Redesigning a minibinder against a NIPSNAP domain-containing protein

The target is a NIPSNAP domain-containing protein from Chloroflexota.

Target sequence: MIYEERRTLAHAKSTDEYLEYCRSEYWPKLRAEGGQTLCLLSGLIGDPENQFLQITGFEDAAGWEAAQGRVGPAPQGVVESESVRLLRPIASRPKPLVPDEDRRPVYGCRRFFIDPADLSDFVDSSENGIWPRIESQGACILGLWTTVVATQPMGILLLTGYHSPTHWEETRVTSTQQTNVDQTLLQQESPLRNRRADIAQKTWVRLMRAHWG

Starting binder sequence: SDPFFDEAVRIAFRRFKVSFGQPDADSVSISEDEAVEFFRSLRRNIPLSGDDDDAARSARRAALAAEASKFPSSLAEQEDQLFEHFDRLFYR

Computed backbone of the complex, before any changes:
């Protein structure tokens, strides 16, 4: 699987038109061309509400290339600007099939920049350190990717689903809710969380709203 | 009118107040509802993006400062701390 990351800034008053375009035209055409949308997210905190992030899976790069020019453009006056990057999965997420019960209304969209030599430790720290603890609290990892076009430092995208912004806050390691978490998971997480933090040369998070249908 | 936006802003504002400790009554007097109105205004008027662009971060800072000047003077005087707290919470 290869993934397309599409970042779209809709005109401020065209957010509903963009969503309608996605549902009624873009997604059906993507499916006809072998693409499957994993998620469509819009800004809550960190990005404005007319900033969208869409992740679309394709079987391979050849399938993605064959779809180019056959899907879109959006109607005139709806999109102000747009950029596209190709992503490669680097961990056990995304799953081959994401069940409906794993969908969340809110996502943390976190970016990291690391030395490529640290990729193995970064993935281990996520899969065996942080993710078991936050998943025990009801979060759901949607995916972990790097860009297909190499950069130095290496760029990483993490999408994690939450039931609400309150739920996101409750899963922070500094939250008072950590007294209710399996303490073995917290003990296992601590050195790995610290390792991942030390690896990240630059990192930030946005909260985003999901549009599932 | 996204209820998740309002919820997220209230969380960010509570963390902002904790970062300042117990503020001086004269230096921080905005309510949670005023903070929600401030961030609604920012969301409407300012693109808060800039993954890898220092120019985008500088533009966000300038736009936040301009928007803060439209609110009670205590908010405008806290603009730098508000920006750094918001940036730390969502960009770091």
């Amino acid at each position: 699987m290869i993934y397309e990351e599409r970042r779209t800034l809709a005109h401020a008053k065209s957010t509903d038109e963009y969503l309608e375009y996605c549902r009624s035209e873009y997604w059906p055409k993507l499916r006809a061309e072998g693409g499957q949308t994993l998620c469509l997210l819009s800004g809550l905190i960190g990005d404005p509400e007319n900033q969208f992030l869409q992740i679309t899976g394709f079987e391979d790069a050849a399938g993605w290339e064959a779809a180019q020019g056959r899907v879109g453009p959006a109607p005139q006056g709806v999109v102000e600007s747009e950029s596209v990057r190709l992503l490669r999965p680097i961990a056990s997420r995304p799953k081959p099939l994401v069940p409906d019960e794993d969908r969340r209304p809110v996502y943390g969209c976190r970016r990291f920049f690391i030395d490529p030599a640290d990729l193995s430790d970064f993935v281990d720290s996520s899969e065996n350190g942080i993710w078991p603890r936050i998943e025990s609290q009801g979060a759901c990892i949607l995916g972990l990717w790097t860009t297909v076009v190499a950069t130095q430092p290496m760029g990483i995208l993490l999408l994690t689903g939450y039931h609400s912004p309150t739920h996101w806050e409750e899963t922070r390691v500094t939250s008072t809710q950590q007294t209710n978490v399996d303490q073995t998971l917290l003990q296992q997480e601590s050195p790995l969380r610290n390792r991942r933090a030390d690896i990240a040369q630059k990192t930030w998070v946005r909260l985003m709203r999901a549009h599932w249908g | 009118s996204d209820p998740f936006f309002d919820e997220a802003v209230r969380i960010a504002f509570r963390r902002f107040k904790v970062s300042f400790g117990q503020p001086d009554a004269d230096s921080v007097s905005i309510s949670e509802d005023e903070a929600v109105e401030f961030f609604r205004s920012l969301r409407r008027n300012i693109p808060l993006s800039g993954d890898d662009d220092d120019a985008a971060r500088s533009a966000r800072r300038a736009a936040l400062a301009a928007e803060a000047s439209k609110f009670p003077s205590s908010l405008a005087e806290q603009e730098d701390q508000l920006f750094e707290h918001f940036d730390r919470l969502f960009y770091r």

Nothing here is measured: the structures and the effects on binding are all computed predictions.

Carrying F5H+E7L, the binder forms a predicted interaction with the target that is weaker than that of the starting design. Both substitutions lie in the binder's helix 1, where a hydrophobic ring becomes polar and an acid becomes hydrophobic. Neither design can be placed reliably on the target, so contacts cannot explain the difference. The starting design stays.

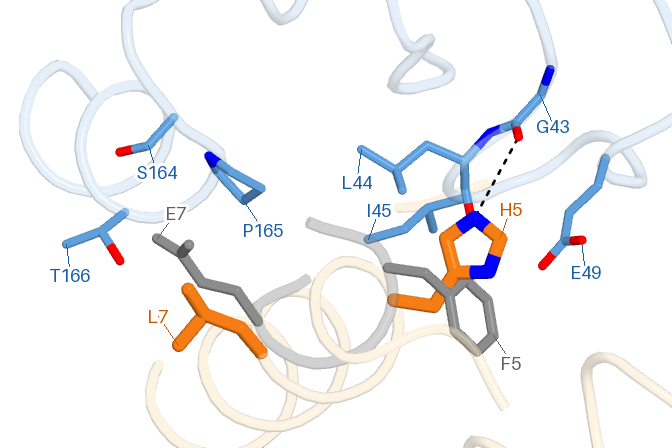
F5H+E7L near target Leu44, Ile45, Pro165 and Thr166, with old side chains in gray, new ones in orange and target residues in blue. These views use one predicted model apiece and draw its polar contacts as dashes; some don't hold up in repeat predictions, and the text doesn't count them.

E7S+I11K is predicted to be unfavorable for binding. Helix 1 loses an acid and trades a branched hydrocarbon for lysine, becoming more positive and less hydrophobic. With the binding mode uncertain before and after, neither substitution can be singled out, and both are dropped.

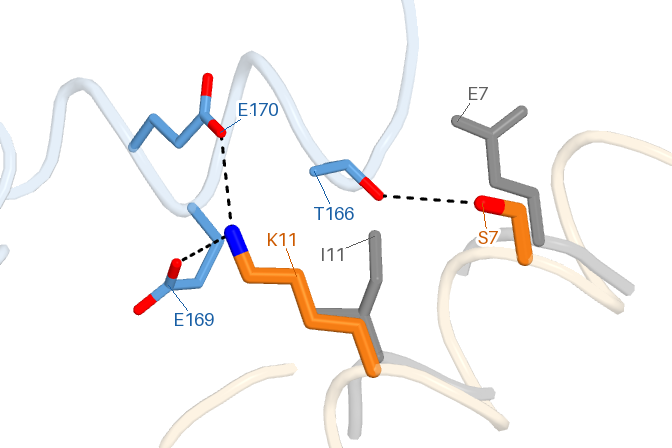
E7S+I11K near target Thr166, Glu169 and Glu170, with the old binder superimposed on the new pose.

With D2H+F4Y, modelled binding deteriorates relative to the starting design. The candidate removes a negative charge from the binder's N-terminal loop and adds a hydroxyl to a ring in helix 1. Again there is no trustworthy geometry to interpret, and the pair is set aside.

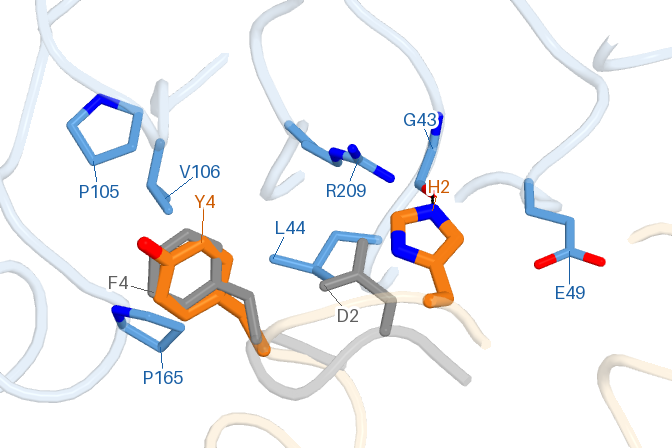
D2H+F4Y with target Leu44, Pro105, Val106, Pro165 and Arg209.

Once F4I+D52K is introduced, the binder is expected to bind the target about as before. An aromatic side chain in helix 1 becomes aliphatic, and a loop charge is reversed. The binder's placement remains unresolved, so the tie says little about what either position tolerates in a formed interface. Neither substitution is kept.

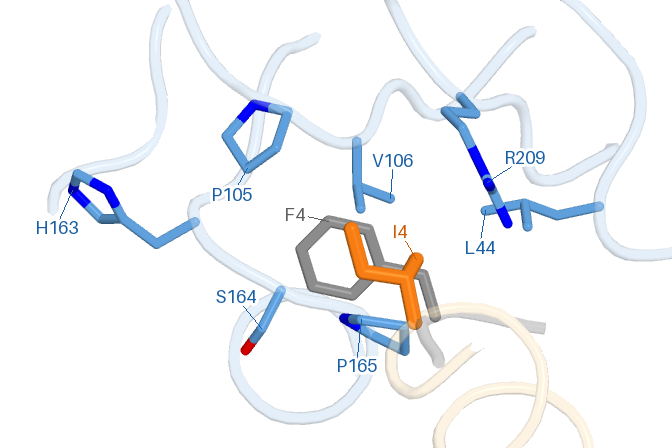
F4I with target Leu44, Pro105, Val106, Pro165 and Arg209.

Carrying E7T+R92S, the binder forms a computed interaction that roughly matches that of the starting design. Small hydroxyl-bearing residues replace an acid in helix 1 and the arginine at the C terminus. This candidate also lacks a well-defined orientation on the target, and the starting sequence remains the best design so far.

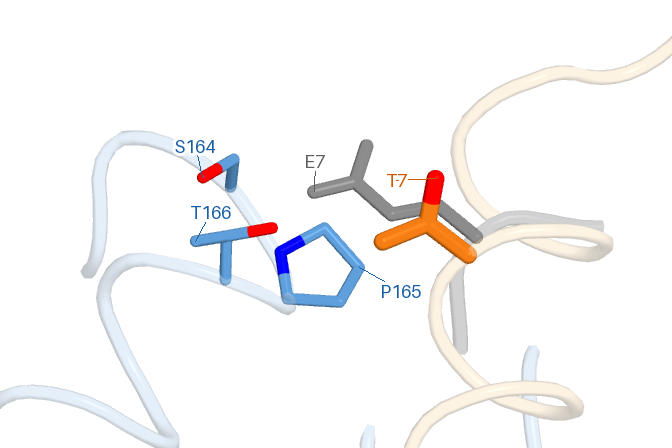
E7T with target Ser164, Pro165 and Thr166.

D53E+D80E is predicted to be favorable for binding, and the binder now takes up a definite position on the target. Binder Glu53, in helix 3, lies against target Trp204 and forms a salt bridge with target Arg206. Binder Glu80, in helix 4, makes no persistent contact. Each substitution preserves the charge and adds a methylene. At position 53 that plausibly supplies both reach toward the arginine and more surface against the indole, although the two substitutions are not tested separately. Both are carried forward.

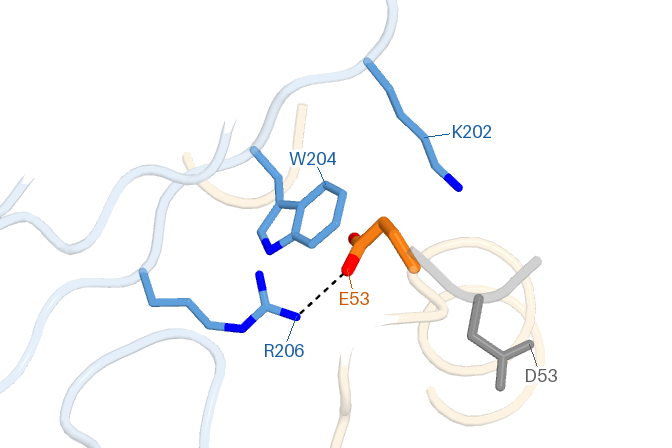
D53E with target Lys202, Trp204 and Arg206, the old binder overlaid on the new pose.

With I11N, predicted binding is essentially unchanged relative to the best design so far. Binder Ile11, in helix 1, rests against target Pro165, Thr166 and Glu169. Asparagine gives up the proline, stays against Glu169 and hydrogen bonds to Thr166. Elsewhere, binder Glu7 gains a hydrogen bond to target Ser164 and binder Asp51 meets target Phe113, while binder Arg15 and Leu89 lose their packing against target Glu169 and Trp168, respectively. The gains and losses appear to balance, and Ile11 stays.

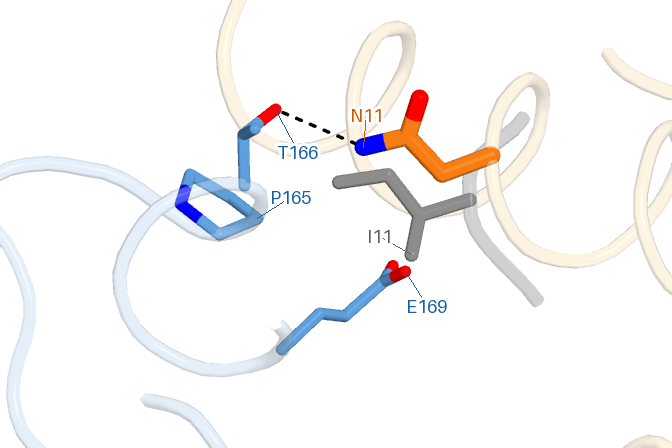
I11N with target Pro165, Thr166 and Glu169.

Once I11Y+R43V is introduced, the binder is predicted to bind the target far more loosely, and its placement becomes uncertain. Binder Arg43, in helix 2, normally hydrogen bonds to the backbone of target Gly43, lies along target Leu44 and Glu49, and forms a salt bridge with that glutamate. Valine has neither the reach, the charge nor the side-chain donors for this job. That is a likely cause, but tyrosine may also be too bulky where binder Ile11 meets target Pro165, Thr166 and Glu169. The candidate is discarded.

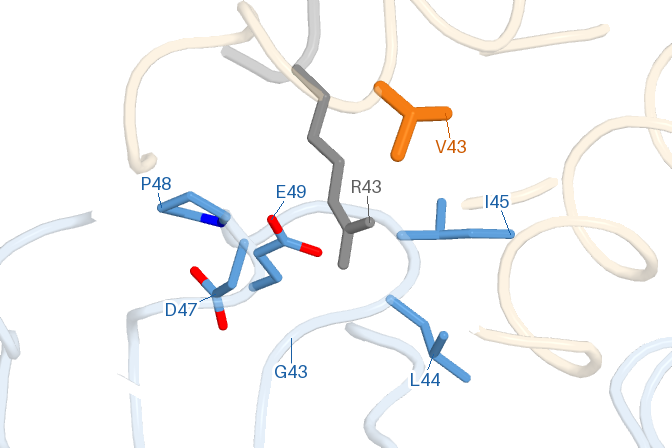
R43V with target Gly43, Leu44, Ile45 and Glu49.

Carrying R60L, the binder forms a modelled interaction that is weaker than that of the best design so far. Binder Arg60, in helix 3, sits close to target Arg206, so removing its charge might seem to relieve a repulsion. Instead, the leucine variant no longer settles into a reliable binding mode. The interface contacts do not explain this; perhaps the arginine helps organize the acidic stretch of the binder that precedes it. Arg60 is retained.

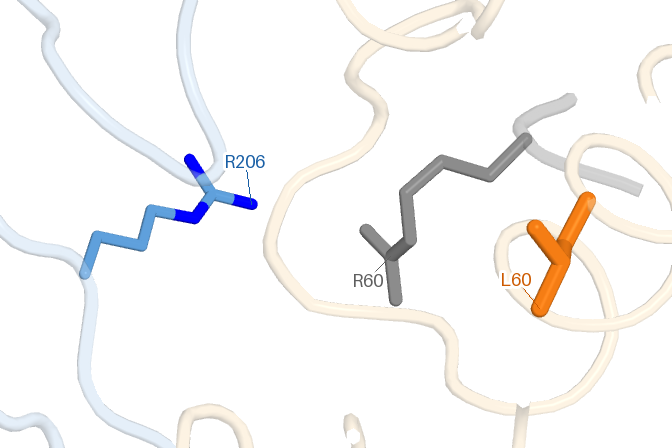
R60L with target Arg206.

D24G+L48Q is computed to be favorable for binding. Both positions are in binder loops, and residue 24 has no lasting contact as aspartate or glycine. Binder Leu48 lies against target Leu9 and Pro48; glutamine keeps the proline contact and hydrogen bonds to target Gln51, which suits a partly polar patch. Binder Glu7 also gains a hydrogen bond to target Ser164, as does the backbone of binder Arg92 to target Arg110. In exchange, binder Leu89 loses its packing against target Trp168, and binder Tyr91 its hydrogen bond to the backbone of target Gly46. The benefit could come from the amide, these wider adjustments or glycine's backbone freedom. Both substitutions are kept.

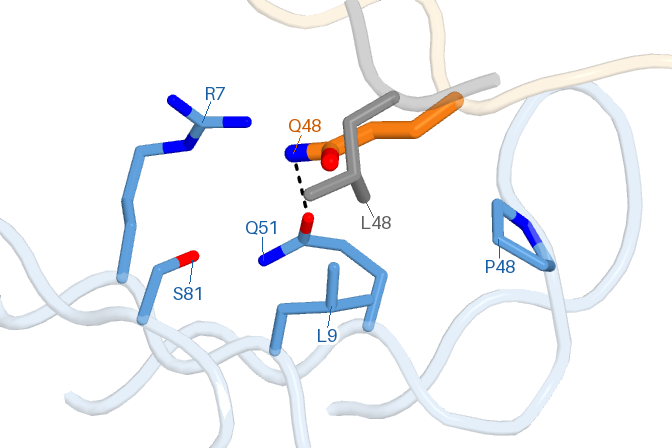
L48Q with target Arg7, Leu9, Pro48 and Gln51.

With N45R+R57S, predicted binding improves relative to the best design so far. Neither binder position 45, in helix 2, nor 57, in helix 3, engages the target consistently before or after. The hydrogen bond from binder Glu7 to target Ser164 disappears, suggesting that it is dispensable. The contacts offer no reason for the gain, though moving a positive charge between helices could act indirectly. The pair is carried forward.

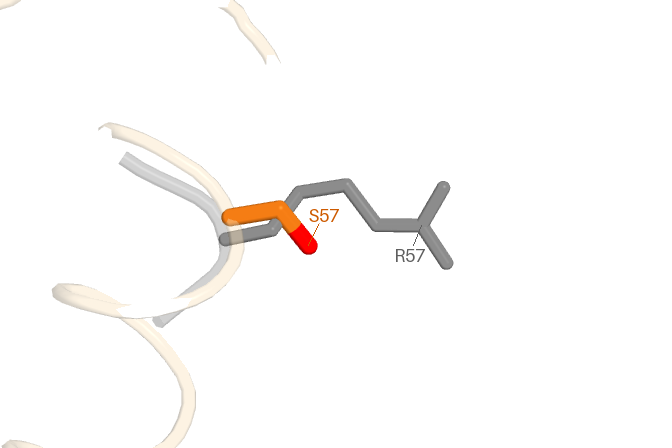
R57S, with no target residue near enough to be drawn.

Once E79F is introduced, the binder is expected to bind the target more tightly. Position 79 is in the binder's helix 4, and neither glutamate nor phenylalanine maintains contact with the target. The effect belongs to this substitution alone, yet the interface does not account for it. One possibility is that the ring steadies helix 4, which farther along presents binder Phe86 and Phe90 to target Ile45. Phe79 joins the best design so far.

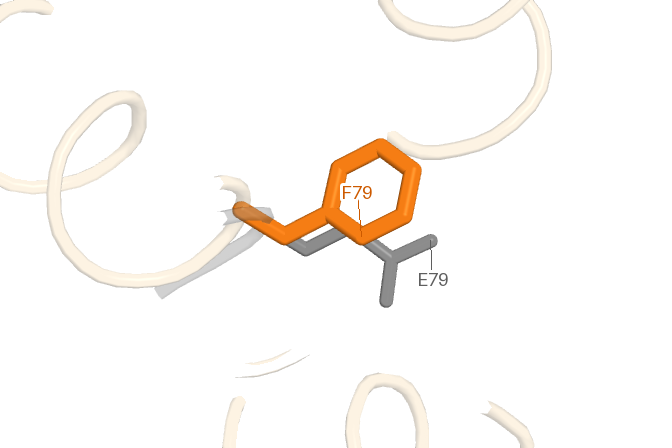
E79F, with no target residue within drawing range.

Carrying D2T+R15K, the binder forms a predicted interaction about equal to that of the best design so far. Binder Asp2, in the N-terminal loop, touches target Leu44 and forms a salt bridge with target Arg209. Threonine only grazes these residues and target Glu49, and binder Phe4 loses its contact with Arg209. In helix 1, binder Lys15 reproduces the packing and salt bridge that arginine makes with target Glu169. It appears that either cation serves there and that the N-terminal salt bridge adds little. Neither substitution is taken up.

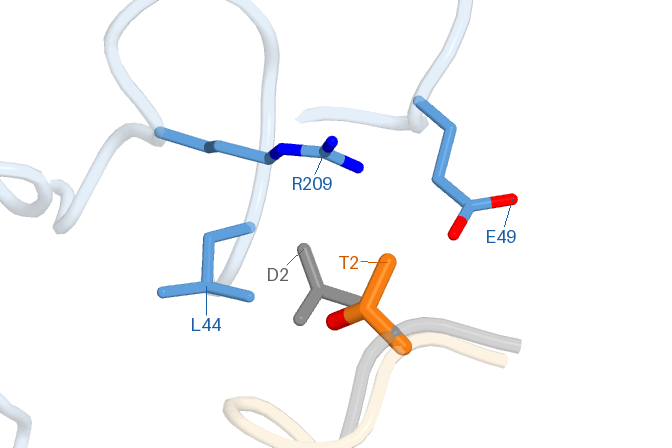
D2T with target Leu44, Glu49 and Arg209.

E53Y+F90V is predicted to be strongly unfavorable for binding. Tyrosine at binder position 53 still lies against target Trp204 but cannot form the salt bridge with target Arg206. Binder Phe90, in helix 4, spans a hydrophobic patch made of target Ile45, Trp168 and Leu207, whereas valine reaches only Ile45. The backbone of binder Leu89 also loses its hydrogen bond to target Trp168, and a new contact between binder Phe5 and target Ile45 evidently does not compensate. Either substitution could dominate the loss, and both are dropped.

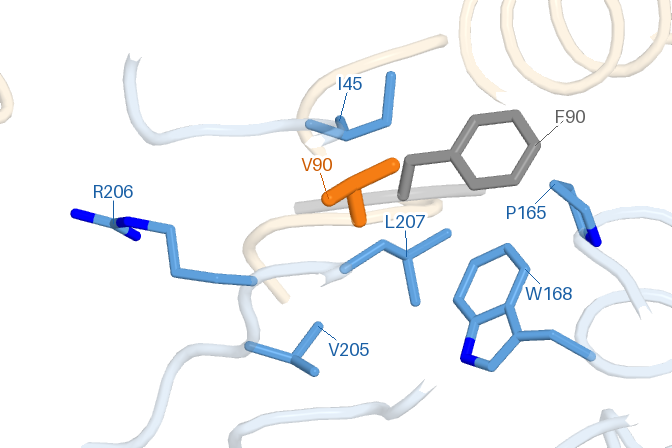
F90V with target Ile45, Pro165, Trp168 and Leu207.

With R15F+Q48M, modelled binding remains about level with the best design so far. Phenylalanine at binder position 15 keeps the packing against target Glu169 without the salt bridge. Binder Gln48 by now rests against target Leu9 and Pro48 without its earlier hydrogen bond, and methionine makes the same contacts. Unless opposing effects cancel, filling the space seems to matter more than polarity at both sites. The binder keeps Arg15 and Gln48.

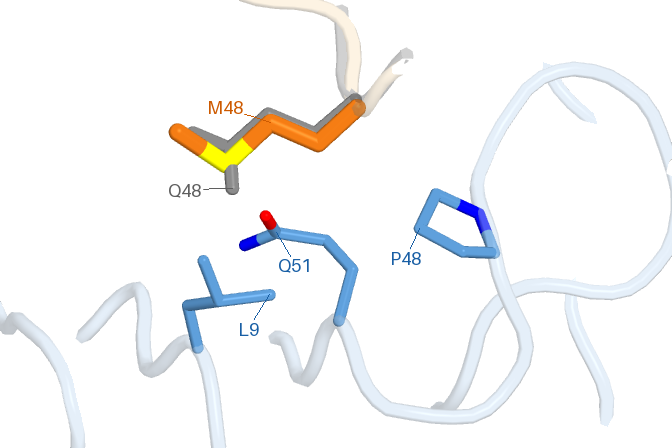
Q48M with target Leu9, Pro48 and Gln51.

Once E53V+R92Y is introduced, the binder is predicted to bind the target more loosely. Binder Val53 touches target Lys202 and Trp204 but forfeits the salt bridge to target Arg206. At the C terminus, binder Tyr92 preserves the hydrogen bond to target Arg110, which uses the binder's backbone, and binder Leu89 picks up a contact with target Glu169. Losing the acid beside a basic patch is the likelier explanation, although this pair does not isolate it. The candidate is not kept.

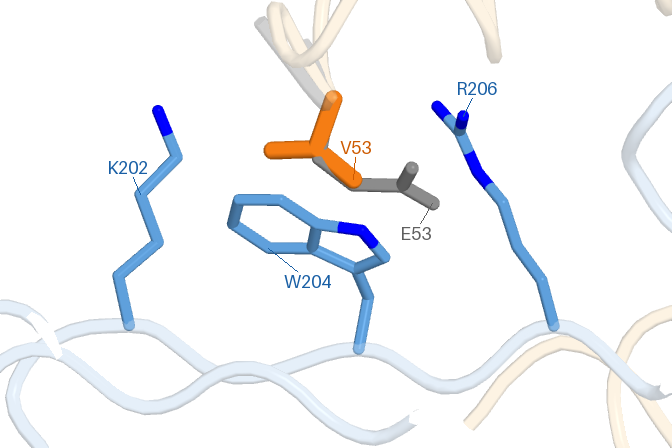
E53V with target Lys202, Trp204 and Arg206.

The best design overall carries D24G+N45R+L48Q+D53E+R57S+E79F+D80E. It is predicted to bind far better than the starting design, with a confidently modelled interface.

Final binder sequence: SDPFFDEAVRIAFRRFKVSFGQPGADSVSISEDEAVEFFRSLRRRIPQSGDDEDAASSARRAALAAEASKFPSSLAEQFEQLFEHFDRLFYR

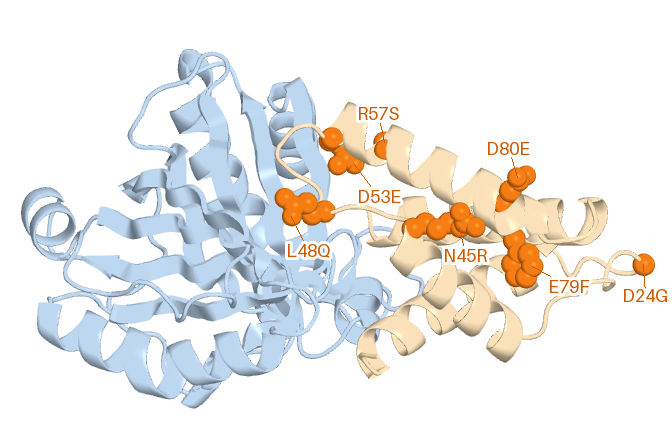
The final complex, with the target in pale blue, the binder in pale orange and the side chains that differ from the start as orange spheres.

The predictions favor a binder that covers this target's hydrophobic surface with aromatic rings. From helix 1, binder Phe4 and Phe5 meet target Leu44, while binder Phe4, Ala8 and Ile11 gather around target Pro165, and binder Glu7 hydrogen bonds to target Thr166. At the other end of the chain, binder Phe86, Phe90 and Tyr91 cover target Ile45. Position 90 appears to need a large hydrophobic side chain to reach target Trp168 and Leu207 as well.

Around that surface, the models favor long, complementary charged side chains: arginine at binder position 43 for target Glu49 and the backbone of target Gly43 and Leu44, and glutamate at 53 for target Trp204 and Arg206. Binder Ser49 adds hydrogen bonds to target Arg7, Asp47 and Arg206, and binder Asp51 pairs with target Arg7 and Arg85, though neither position is varied here. Binder positions 2, 15 and 48 look more permissive, and position 11 accepts asparagine.

The predictions argue against small hydrophobic residues at binder positions 43 and 90 and against removing the acid at 53, with the caution that this evidence comes from paired substitutions. They also disfavor replacing binder Arg60 with leucine, despite its like-charged neighbor. Away from the interface, they favor binder Phe79 and the combination of Arg45 and Ser57, so positions with no persistent target contact deserve attention too.